Engineer: The target is the C-terminal domain of the bacterial RNA polymerase alpha chain, and the site is a mostly helical surface with adjoining loops. The binder is an antibody Fv.

Target sequence: MKQSELRDILKLPIANSPLSHELKMVTETLGFHTFSDLLQNRTAYLLNLPGFNQHLIYEYVEFLETNQMGHLIDP

Starting design: VH: QVQLVQSGAEVKKPGSSVKVSCKASGGTLRSHTISWVRQAPGQGLEYLGYIYPRINLTNYNEKFKGRVTITADKSTSTAYMELSSLRSEDTAVYYCARDGAYRRGTFNAFRVWGQGTMVTVSS VL: DVVMTQSPLSLPVTLGQPASISCRSSQSLQNLDGYNYLNWFQQRPGQSPRRLIYKASNRDSGVPDRFSGSGSGTDFTLKISRVEAEDVGVYYCMQDFQFPYTFGQGTKLEIK

Here is the predicted structure of the unmutated complex.
């Protein structure tokens, strides 16, 4: 059942996730604390924020995809 | 195992447009970034832009903005690069390359390249 | 745009001897994550480019260990410990730190 996984990921602090140190550092610096915080923003907007780049956007998107949350990106 | 197969060579007149295709075989484009790079005869490499089909994200080198359009068709696993208002200096080999697959902590850019497509612009 | 400058542009080398190629960027390629976003590519005659090195010093899988990358900030080096005949071609550095990504001019390696 994917429901428990979805709920866990949305509430998971980014700092406690298995994401790279790079992505954690940038998101914390910009004030994004949970994946829900990131998901309120379009990926094109995130890409243009200081410290974000194509590599980090790629990691962010593909992490959500592999956790069956890709449908939440850029609704 | 994955191969990128590009469309064949083209001879074009100045002022016209060219559209080069790049088809993935043995793989997919959905979860990958597709880059386009060109090389004029006897010259170095020049980056045109990329598309990330999963989120419909494109980014174009400002040098080519307004003349270059990069698209992808996920159902056919094919990416396209169209260059308009062609000039003689656009004569080059055009390459597609597949960027990165997600592996935790690993960015895997430029692992697979197409064979190149020669575009010749002459009057 | 970040300007990438390679030297030398032509590198004749004796088979079996070492080769060294320099790449300098107009600004630091080091990101907040500590990585230097610098790549090295090889293009053999008549072939598509092939990536050798990413993030300044990481060798791609299948790349012989005679190839090594080093450097940080603005100064980077590709070394070939013992040049083989198959190493003939043009070598490019490329930055993927800041869009648009840019290449050096290339270094043509030839056996003299």
């Amino acid at each position: 059942m994917k429901q428990s996984e979805l709920r866990d990921i949305l509430k998971l602090p980014i700092a406690n996730s298995p994401l790279s140190h790079e992505l954690k550092m940038v998101t914390e610096t910009l004030g994004f604390h949970t994946f829900s915080d990131l998901l309120q923003n379009r990926t094109a907007y995130l890409l243009n924020l200081p410290g974000f780049n194509q590599h980090l956007i790629y990691e962010y998107v593909e992490f959500l995809e592999t956790n069956q949350m890709g449908h939440l990106i850029d609704p | 195992q994955v191969q990128l197969v590009q469309s064949g060579a083209e001879v074009k007149k100045p002022g016209s447009s060219v559209k080069v295709s790049c088809k993935a075989s043995g793989g997919t484009l959905r979860s990958h970034t597709i880059s386009w790079v060109r090389q004029a005869p006897g010259q170095g490499l020049e980056y045109l832009g990329y598309i990330y089909p999963r989120i419909n994200l494109t980014n174009y080198n400002e040098k080519f903005k307004g003349r270059v359009t990069i698209t992808a068709d996920k159902s056919t696993s094919t990416a396209y690069m169209e260059l308009s208002s062609l000039r003689s200096e656009d004569t080059a080999v055009y390459y597609c390359a597949r960027d990165g697959a997600y592996r935790r902590g690993t960015f895997n850019a430029f692992r697979v390249w197409g064979q190149g497509t020669m575009v010749t612009v002459s009057s | 745009d970040v300007v990438m400058t390679q030297s030398p542009l032509s590198l004749p080398v004796t088979l079996g001897q070492p080769a060294s190629i320099s790449c300098r960027s107009s600004q630091s390629l080091q990101n907040l994550d500590g990585y230097n976003y610098l790549n090295w590519f090889q293009q053999r005659p008549g072939q598509s480019p092939r990536r050798l090195i990413y993030k300044a010093s990481n060798r791609d899988s299948g790349v012989p260990d005679r190839f090594s990358g080093s450097g940080s900030g603005t100064d980077f080096t590709l070394k070939i410990s013992r040049v083989e005949a198959e190493d003939v071609g043009v070598y490019y550095c490329m930055q993927d730190f800041q869009f648009p990504y840019t290449f050096g001019q290339g270094t043509k390696l030839e056996i003299k």

Analyst: All structures and binding effects here are computed, not measured. HC and LC mark the binder's heavy and light chains, each numbered sequentially. A change carries into the running best only if its trial improves predicted binding.

Engineer: Does G to M at HC position 100, in CDR-H3, make this a weaker binder?

Analyst: Yes, far weaker in the prediction. Glycine grazes target Y58, whereas methionine finds no lasting contact, and HC R104 stops resting on target P18. The loop may need glycine's small size or flexibility.

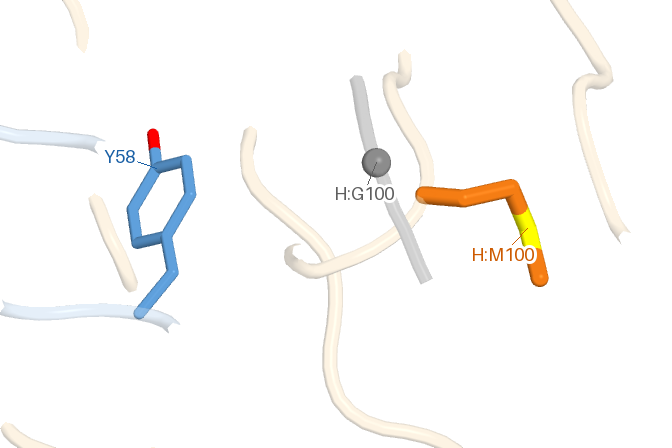
G to M at HC position 100 near target Y58, with the old residue gray, the new orange and the target blue. In every panel, a dashed line is a polar contact in that particular model; the text counts only contacts that most of the models share.

Engineer: Is D to K at LC position 33, in CDR-L1, tighter or looser than the running best?

Analyst: Much looser, as modelled. Aspartate lies against target E22, so a positive charge looks attractive, yet the lysine variant has no reliable pose to interpret.

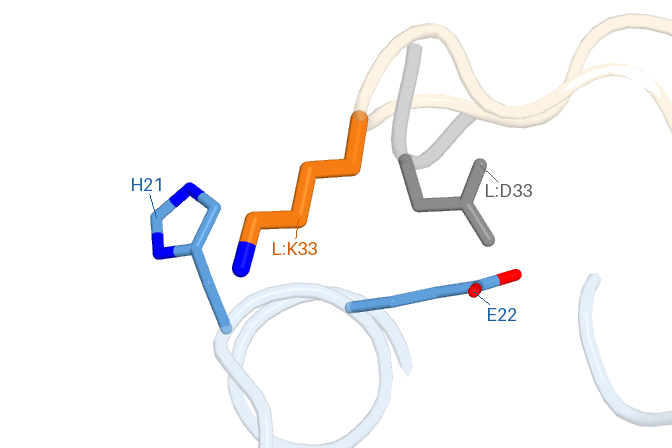
D to K at LC position 33, with target H21 and E22.

Engineer: Does L to F at LC position 32 weaken or strengthen the association?

Analyst: It is predicted to weaken it. Leucine touches target G51, and the larger ring adds target V26, T29, L30 and P50. That wider contact does not explain the loss.

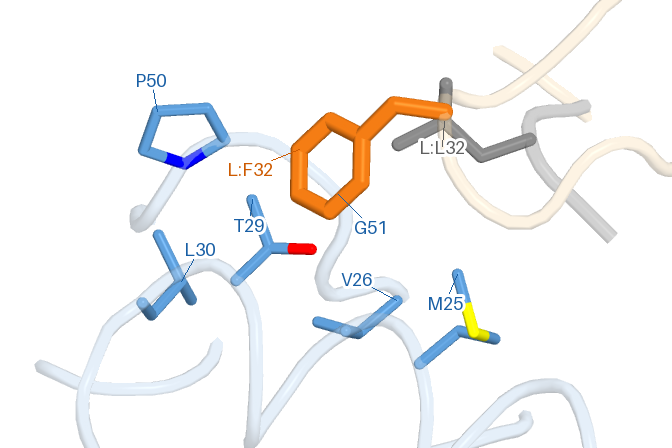
L to F at LC position 32, with target V26, T29, L30, P50 and G51.

Engineer: Characterise R to H at HC position 54, in CDR-H2, with Y to G at HC position 102.

Analyst: Predicted binding is greatly impaired, with no dependable pose. Arginine makes a salt bridge to target E65 and a hydrogen bond to the target G70 backbone, while tyrosine covers target E59 and E62. Shorter, mostly neutral histidine and bare glycine probably cannot replace them, though their effects are not separated.

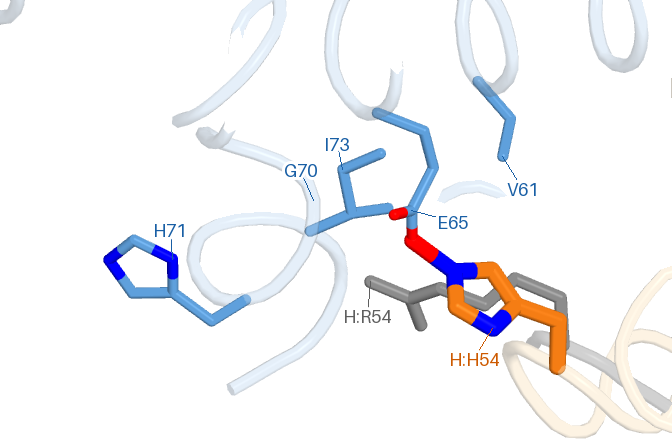
R to H at HC position 54, with target E65 and G70.

Engineer: Do D to Y at LC position 33 and D to Q at LC position 96, in CDR-L3, make a weaker binder?

Analyst: Yes, weaker by prediction. LC position 33 trades target E22 for M25, V26 and a hydrogen bond to T29. Glutamine keeps aspartate's hydrogen bond to target H55, and LC N31 and Y37 gain bonds too, so the contacts leave the decline unexplained.

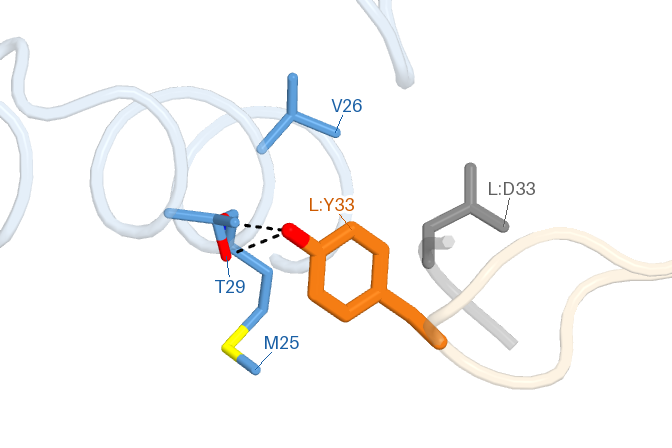
D to Y at LC position 33 near target M25, V26 and T29, with the old binder overlaid on the new pose.

Engineer: Is N to Y at LC position 31 tighter or looser?

Analyst: Far looser, the model predicts. Asparagine only brushes target G51 and N53, and the tyrosine variant cannot be placed with confidence. There may be too little room for a ring.

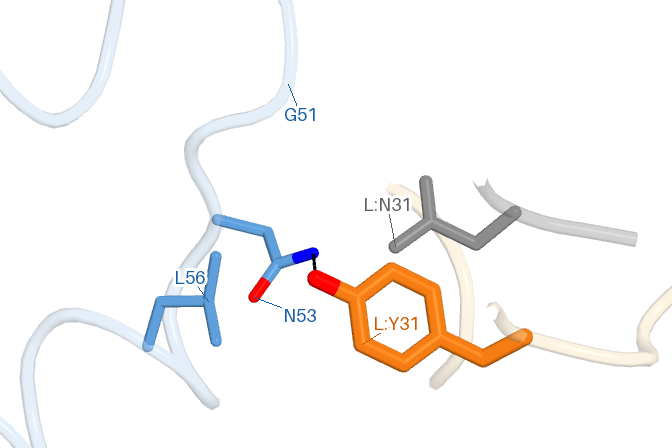
N to Y at LC position 31, with target G51, N53 and L56.

Engineer: Does H to I at HC position 32, in CDR-H1, weaken or strengthen the association?

Analyst: It sharply weakens the computed association. Histidine hardly reaches target Y58, yet isoleucine leaves the pose uncertain. Perhaps histidine supports the loop's shape.

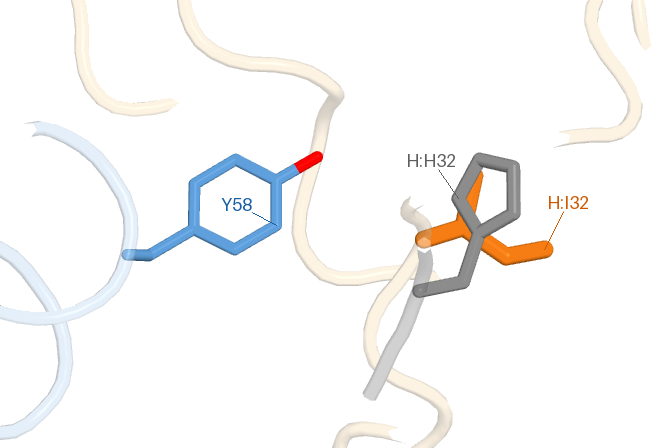
H to I at HC position 32, with target Y58.

Engineer: Characterise the outcome of I to T at HC position 55, in CDR-H2.

Analyst: Modelled binding is impaired. Both residues sit against target T43 and V61, but smaller, polar threonine probably suits that patch less. Elsewhere, HC Y52 and L57 gain packing, while the HC S31 backbone loses its hydrogen bond to target Y58.

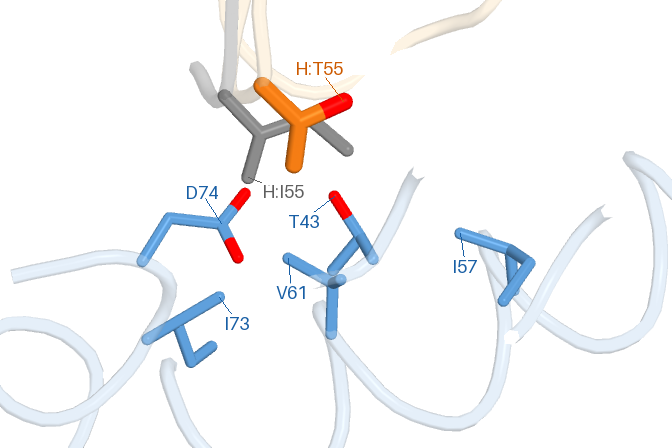
I to T at HC position 55, with target T43 and V61.

Engineer: Do T to S at HC position 33 and R to I at HC position 104 make a weaker binder?

Analyst: Yes, a much weaker one is predicted. Serine hydrogen-bonds to target Q54, which threonine only skims. Isoleucine touches target P18 and L19, but lacks arginine's hydrogen bond to the P18 backbone. HC S31 also loses its bond to target Y58. This trial cannot apportion the loss.

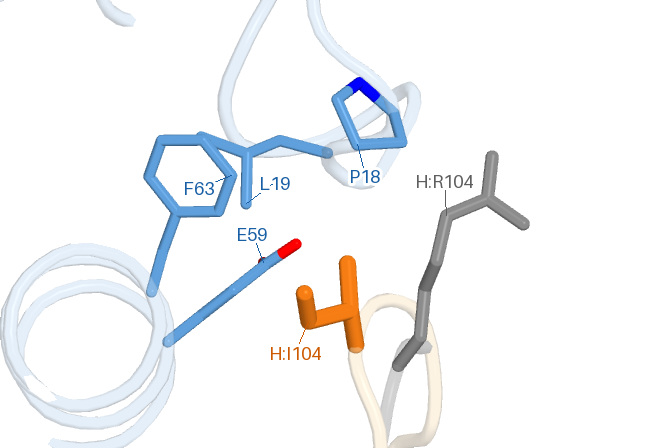
R to I at HC position 104, with target P18 and L19.

Engineer: Is Y to F at LC position 37, in CDR-L1, tighter or looser?

Analyst: Tighter in the prediction, so it becomes the running best. Either ring rests on target H55, but without the hydroxyl the neighbours shift. The LC L32 backbone bonds to target E22, HC F107 reaches target Q54, and HC L57 reaches target A44. LC D33 and Y35 lose packing against target E22, as does HC R104 against target P18. The gain may come from this resettling.

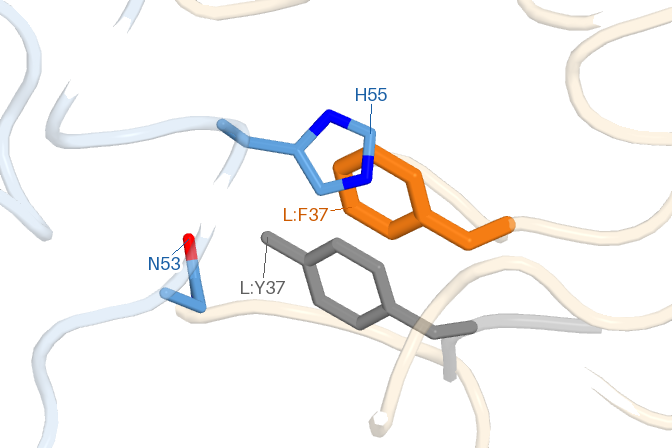
Y to F at LC position 37, with target N53 and H55.

Engineer: Do L to M at HC position 57 and D to N at LC position 33 weaken or strengthen the association?

Analyst: They are expected to weaken it greatly. Methionine keeps target L47 but swaps A44 for I57. Asparagine removes a like charge beside target E22, yet gives up contact with target S20 and H21, and LC L32 loses its backbone bond. Either change could be responsible.

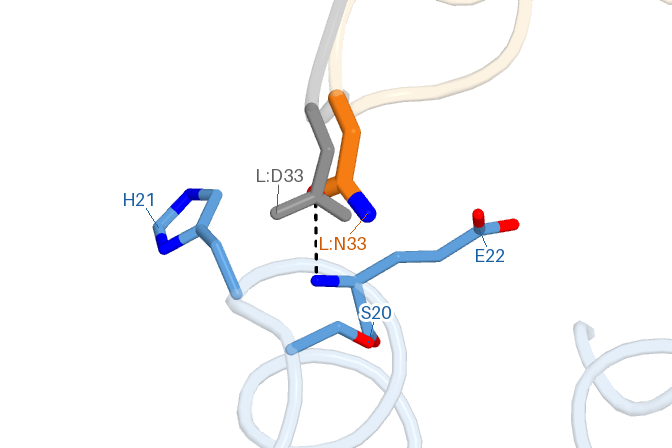
D to N at LC position 33, with target S20, H21 and E22.

Engineer: Characterise Y to F at HC position 102 with F to I at HC position 107, both in CDR-H3.

Analyst: Predicted binding is about unchanged, so neither is kept. HC position 102 lets go of target Y58 and E62. Isoleucine retains phenylalanine's contacts with target Q54, H55 and Y58, and its backbone bonds to H55. The effects may be small or may cancel.

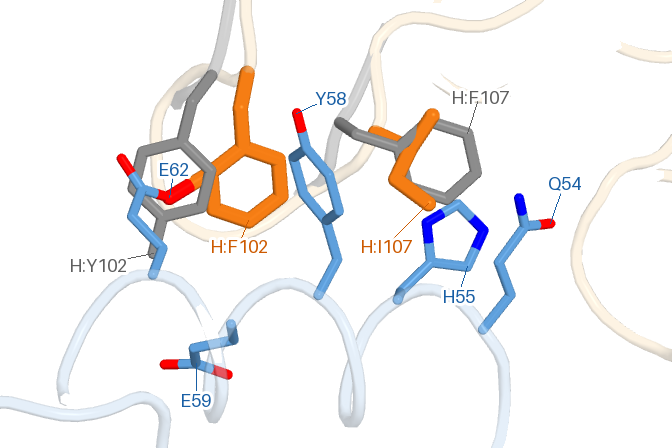
Y to F at HC position 102 and F to I at HC position 107, with target Q54, H55, Y58 and E62.

Engineer: Do G to H at HC position 105 and D to Y at LC position 33 make a weaker binder?

Analyst: Yes, far weaker as computed. Glycine grazes target E59, and histidine merely grazes target S20. Tyrosine lies on target H21, E22 and M25 without aspartate's hydrogen bonds to the target backbone, and LC L32 loses contacts. Those losses may matter, but neither change is isolated.

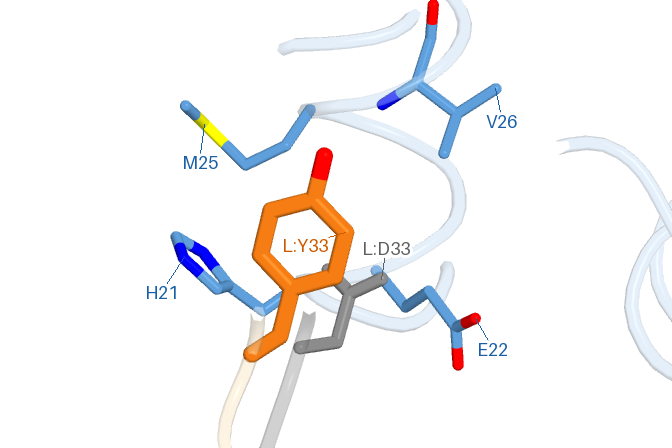
D to Y at LC position 33 near target H21, E22 and M25, with the old binder overlaid on the new pose.

Engineer: Is Y to F at HC position 102 with G to Y at HC position 105 tighter or looser?

Analyst: Tighter by prediction, and both join the running best. HC position 102 again releases target Y58 and E62, while the new tyrosine spreads across target L19, E59, E62, F63 and T66, where glycine offers almost nothing. LC N31 gains a bond to target E22 as LC L32 loses one. The newly covered surface plausibly helps, though the credit belongs to the pair.

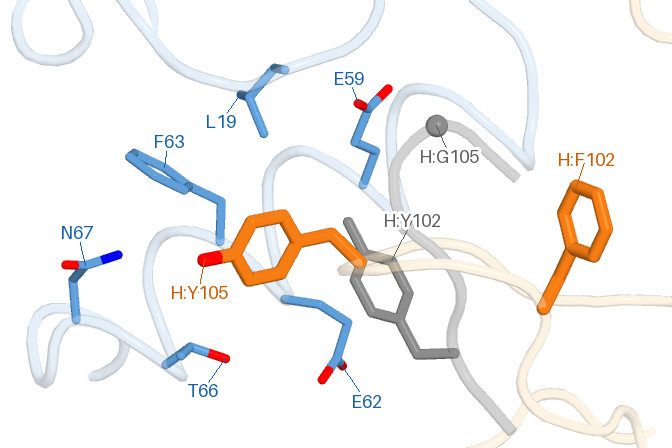
G to Y at HC position 105 and Y to F at HC position 102 near target L19, E59, E62, F63 and T66, with the old binder overlaid on the new pose.

Engineer: Does F to V at HC position 107 weaken or strengthen the association?

Analyst: It weakens the modelled association. Valine keeps target Y58 but loses Q54 and H55, and HC Y105 slips off target E62 and F63. Valine may be too short for a patch that phenylalanine and isoleucine both span.

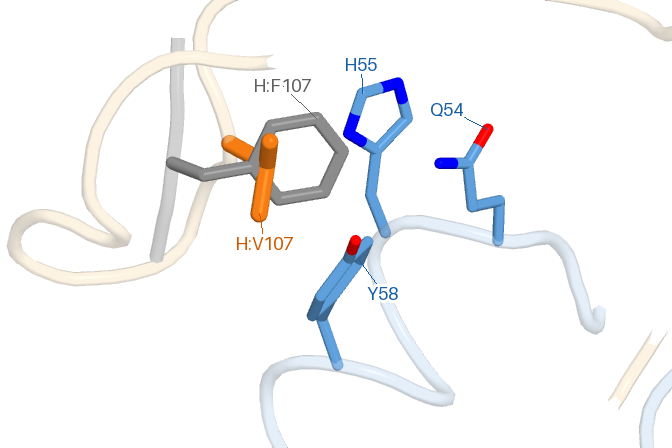
F to V at HC position 107, with target Q54, H55 and Y58.

Engineer: Characterise S to K at HC position 31 with T to S at HC position 33, both in CDR-H1.

Analyst: Expected binding is about the same, so the running best stands. Lysine loses the backbone bond to target Y58. Serine keeps the bond threonine now makes to target Q54, but not its packing against Y58. LC D96 gains a bond to target H55, perhaps compensating, while LC Y101 loses packing against target Q54.

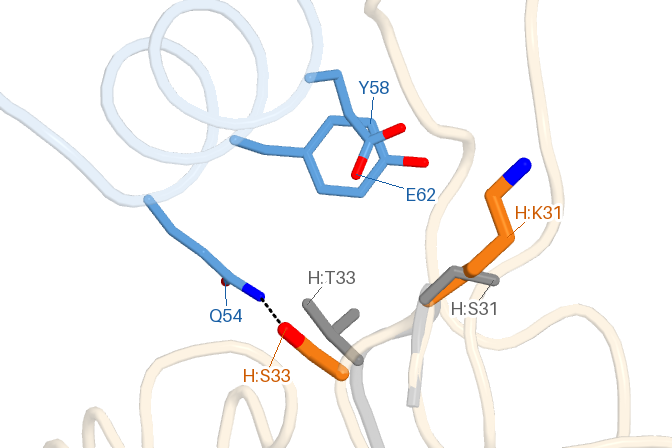
S to K at HC position 31 and T to S at HC position 33, with target Q54, Y58 and E62.

Engineer: Does T to S at HC position 33 alone make a weaker binder?

Analyst: No, predicted binding is essentially unchanged, and threonine stays. The bond to target Q54 survives, and the packing against Y58 seems dispensable. That points to R to I at HC position 104 as the likelier cause of the earlier paired loss, although the background differs.

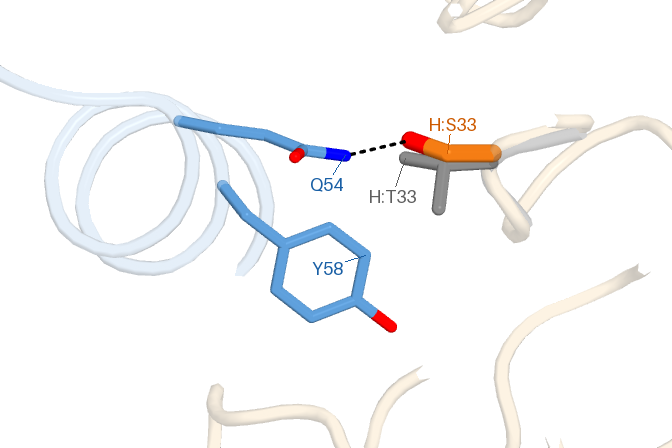
T to S at HC position 33, with target Q54 and Y58.

Engineer: Which design is best overall?

Analyst: The one carrying LC F37, HC F102 and HC Y105. It is predicted to bind far better than the start, with a confidently modelled interface.

Final design: VH: QVQLVQSGAEVKKPGSSVKVSCKASGGTLRSHTISWVRQAPGQGLEYLGYIYPRINLTNYNEKFKGRVTITADKSTSTAYMELSSLRSEDTAVYYCARDGAFRRYTFNAFRVWGQGTMVTVSS VL: DVVMTQSPLSLPVTLGQPASISCRSSQSLQNLDGYNFLNWFQQRPGQSPRRLIYKASNRDSGVPDRFSGSGSGTDFTLKISRVEAEDVGVYYCMQDFQFPYTFGQGTKLEIK

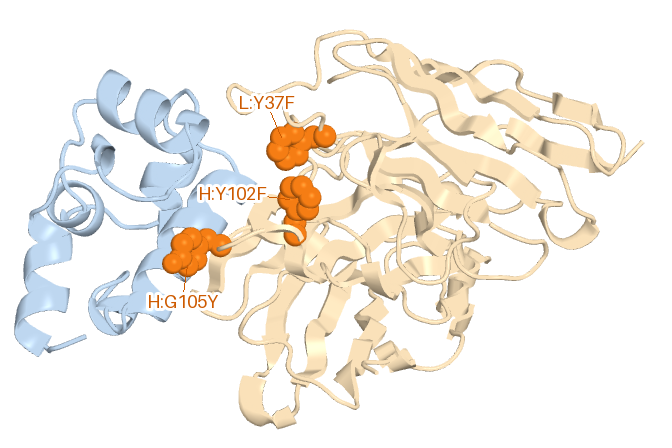
The final complex, with the target pale blue, the binder pale orange and side chains that differ from the start as orange spheres.

Engineer: What does this target want from a binder?

Analyst: The predictions favor rings or sizeable hydrophobic side chains around target Q54, H55 and Y58, supplied by HC Y50, Y52 and F107 and LC F37 and Y101. They favor HC Y105, paired with HC F102, reaching target L19 and F63, and hydrophobic HC I55 against target T43 and V61. Among polar contacts, they favor keeping positive HC R54 beside target E62 and E65, HC R104 by target P18, a small hydroxyl side chain at HC position 33, and LC D33 bonding to the target backbone despite the nearby negative charge.

They disfavor added bulk at HC position 100 and LC positions 31 and 32, isoleucine at HC position 32, threonine at HC position 55 and valine at HC position 107. Every variant replacing LC D33 fares worse, and extra contacts alone do not ensure better predicted binding.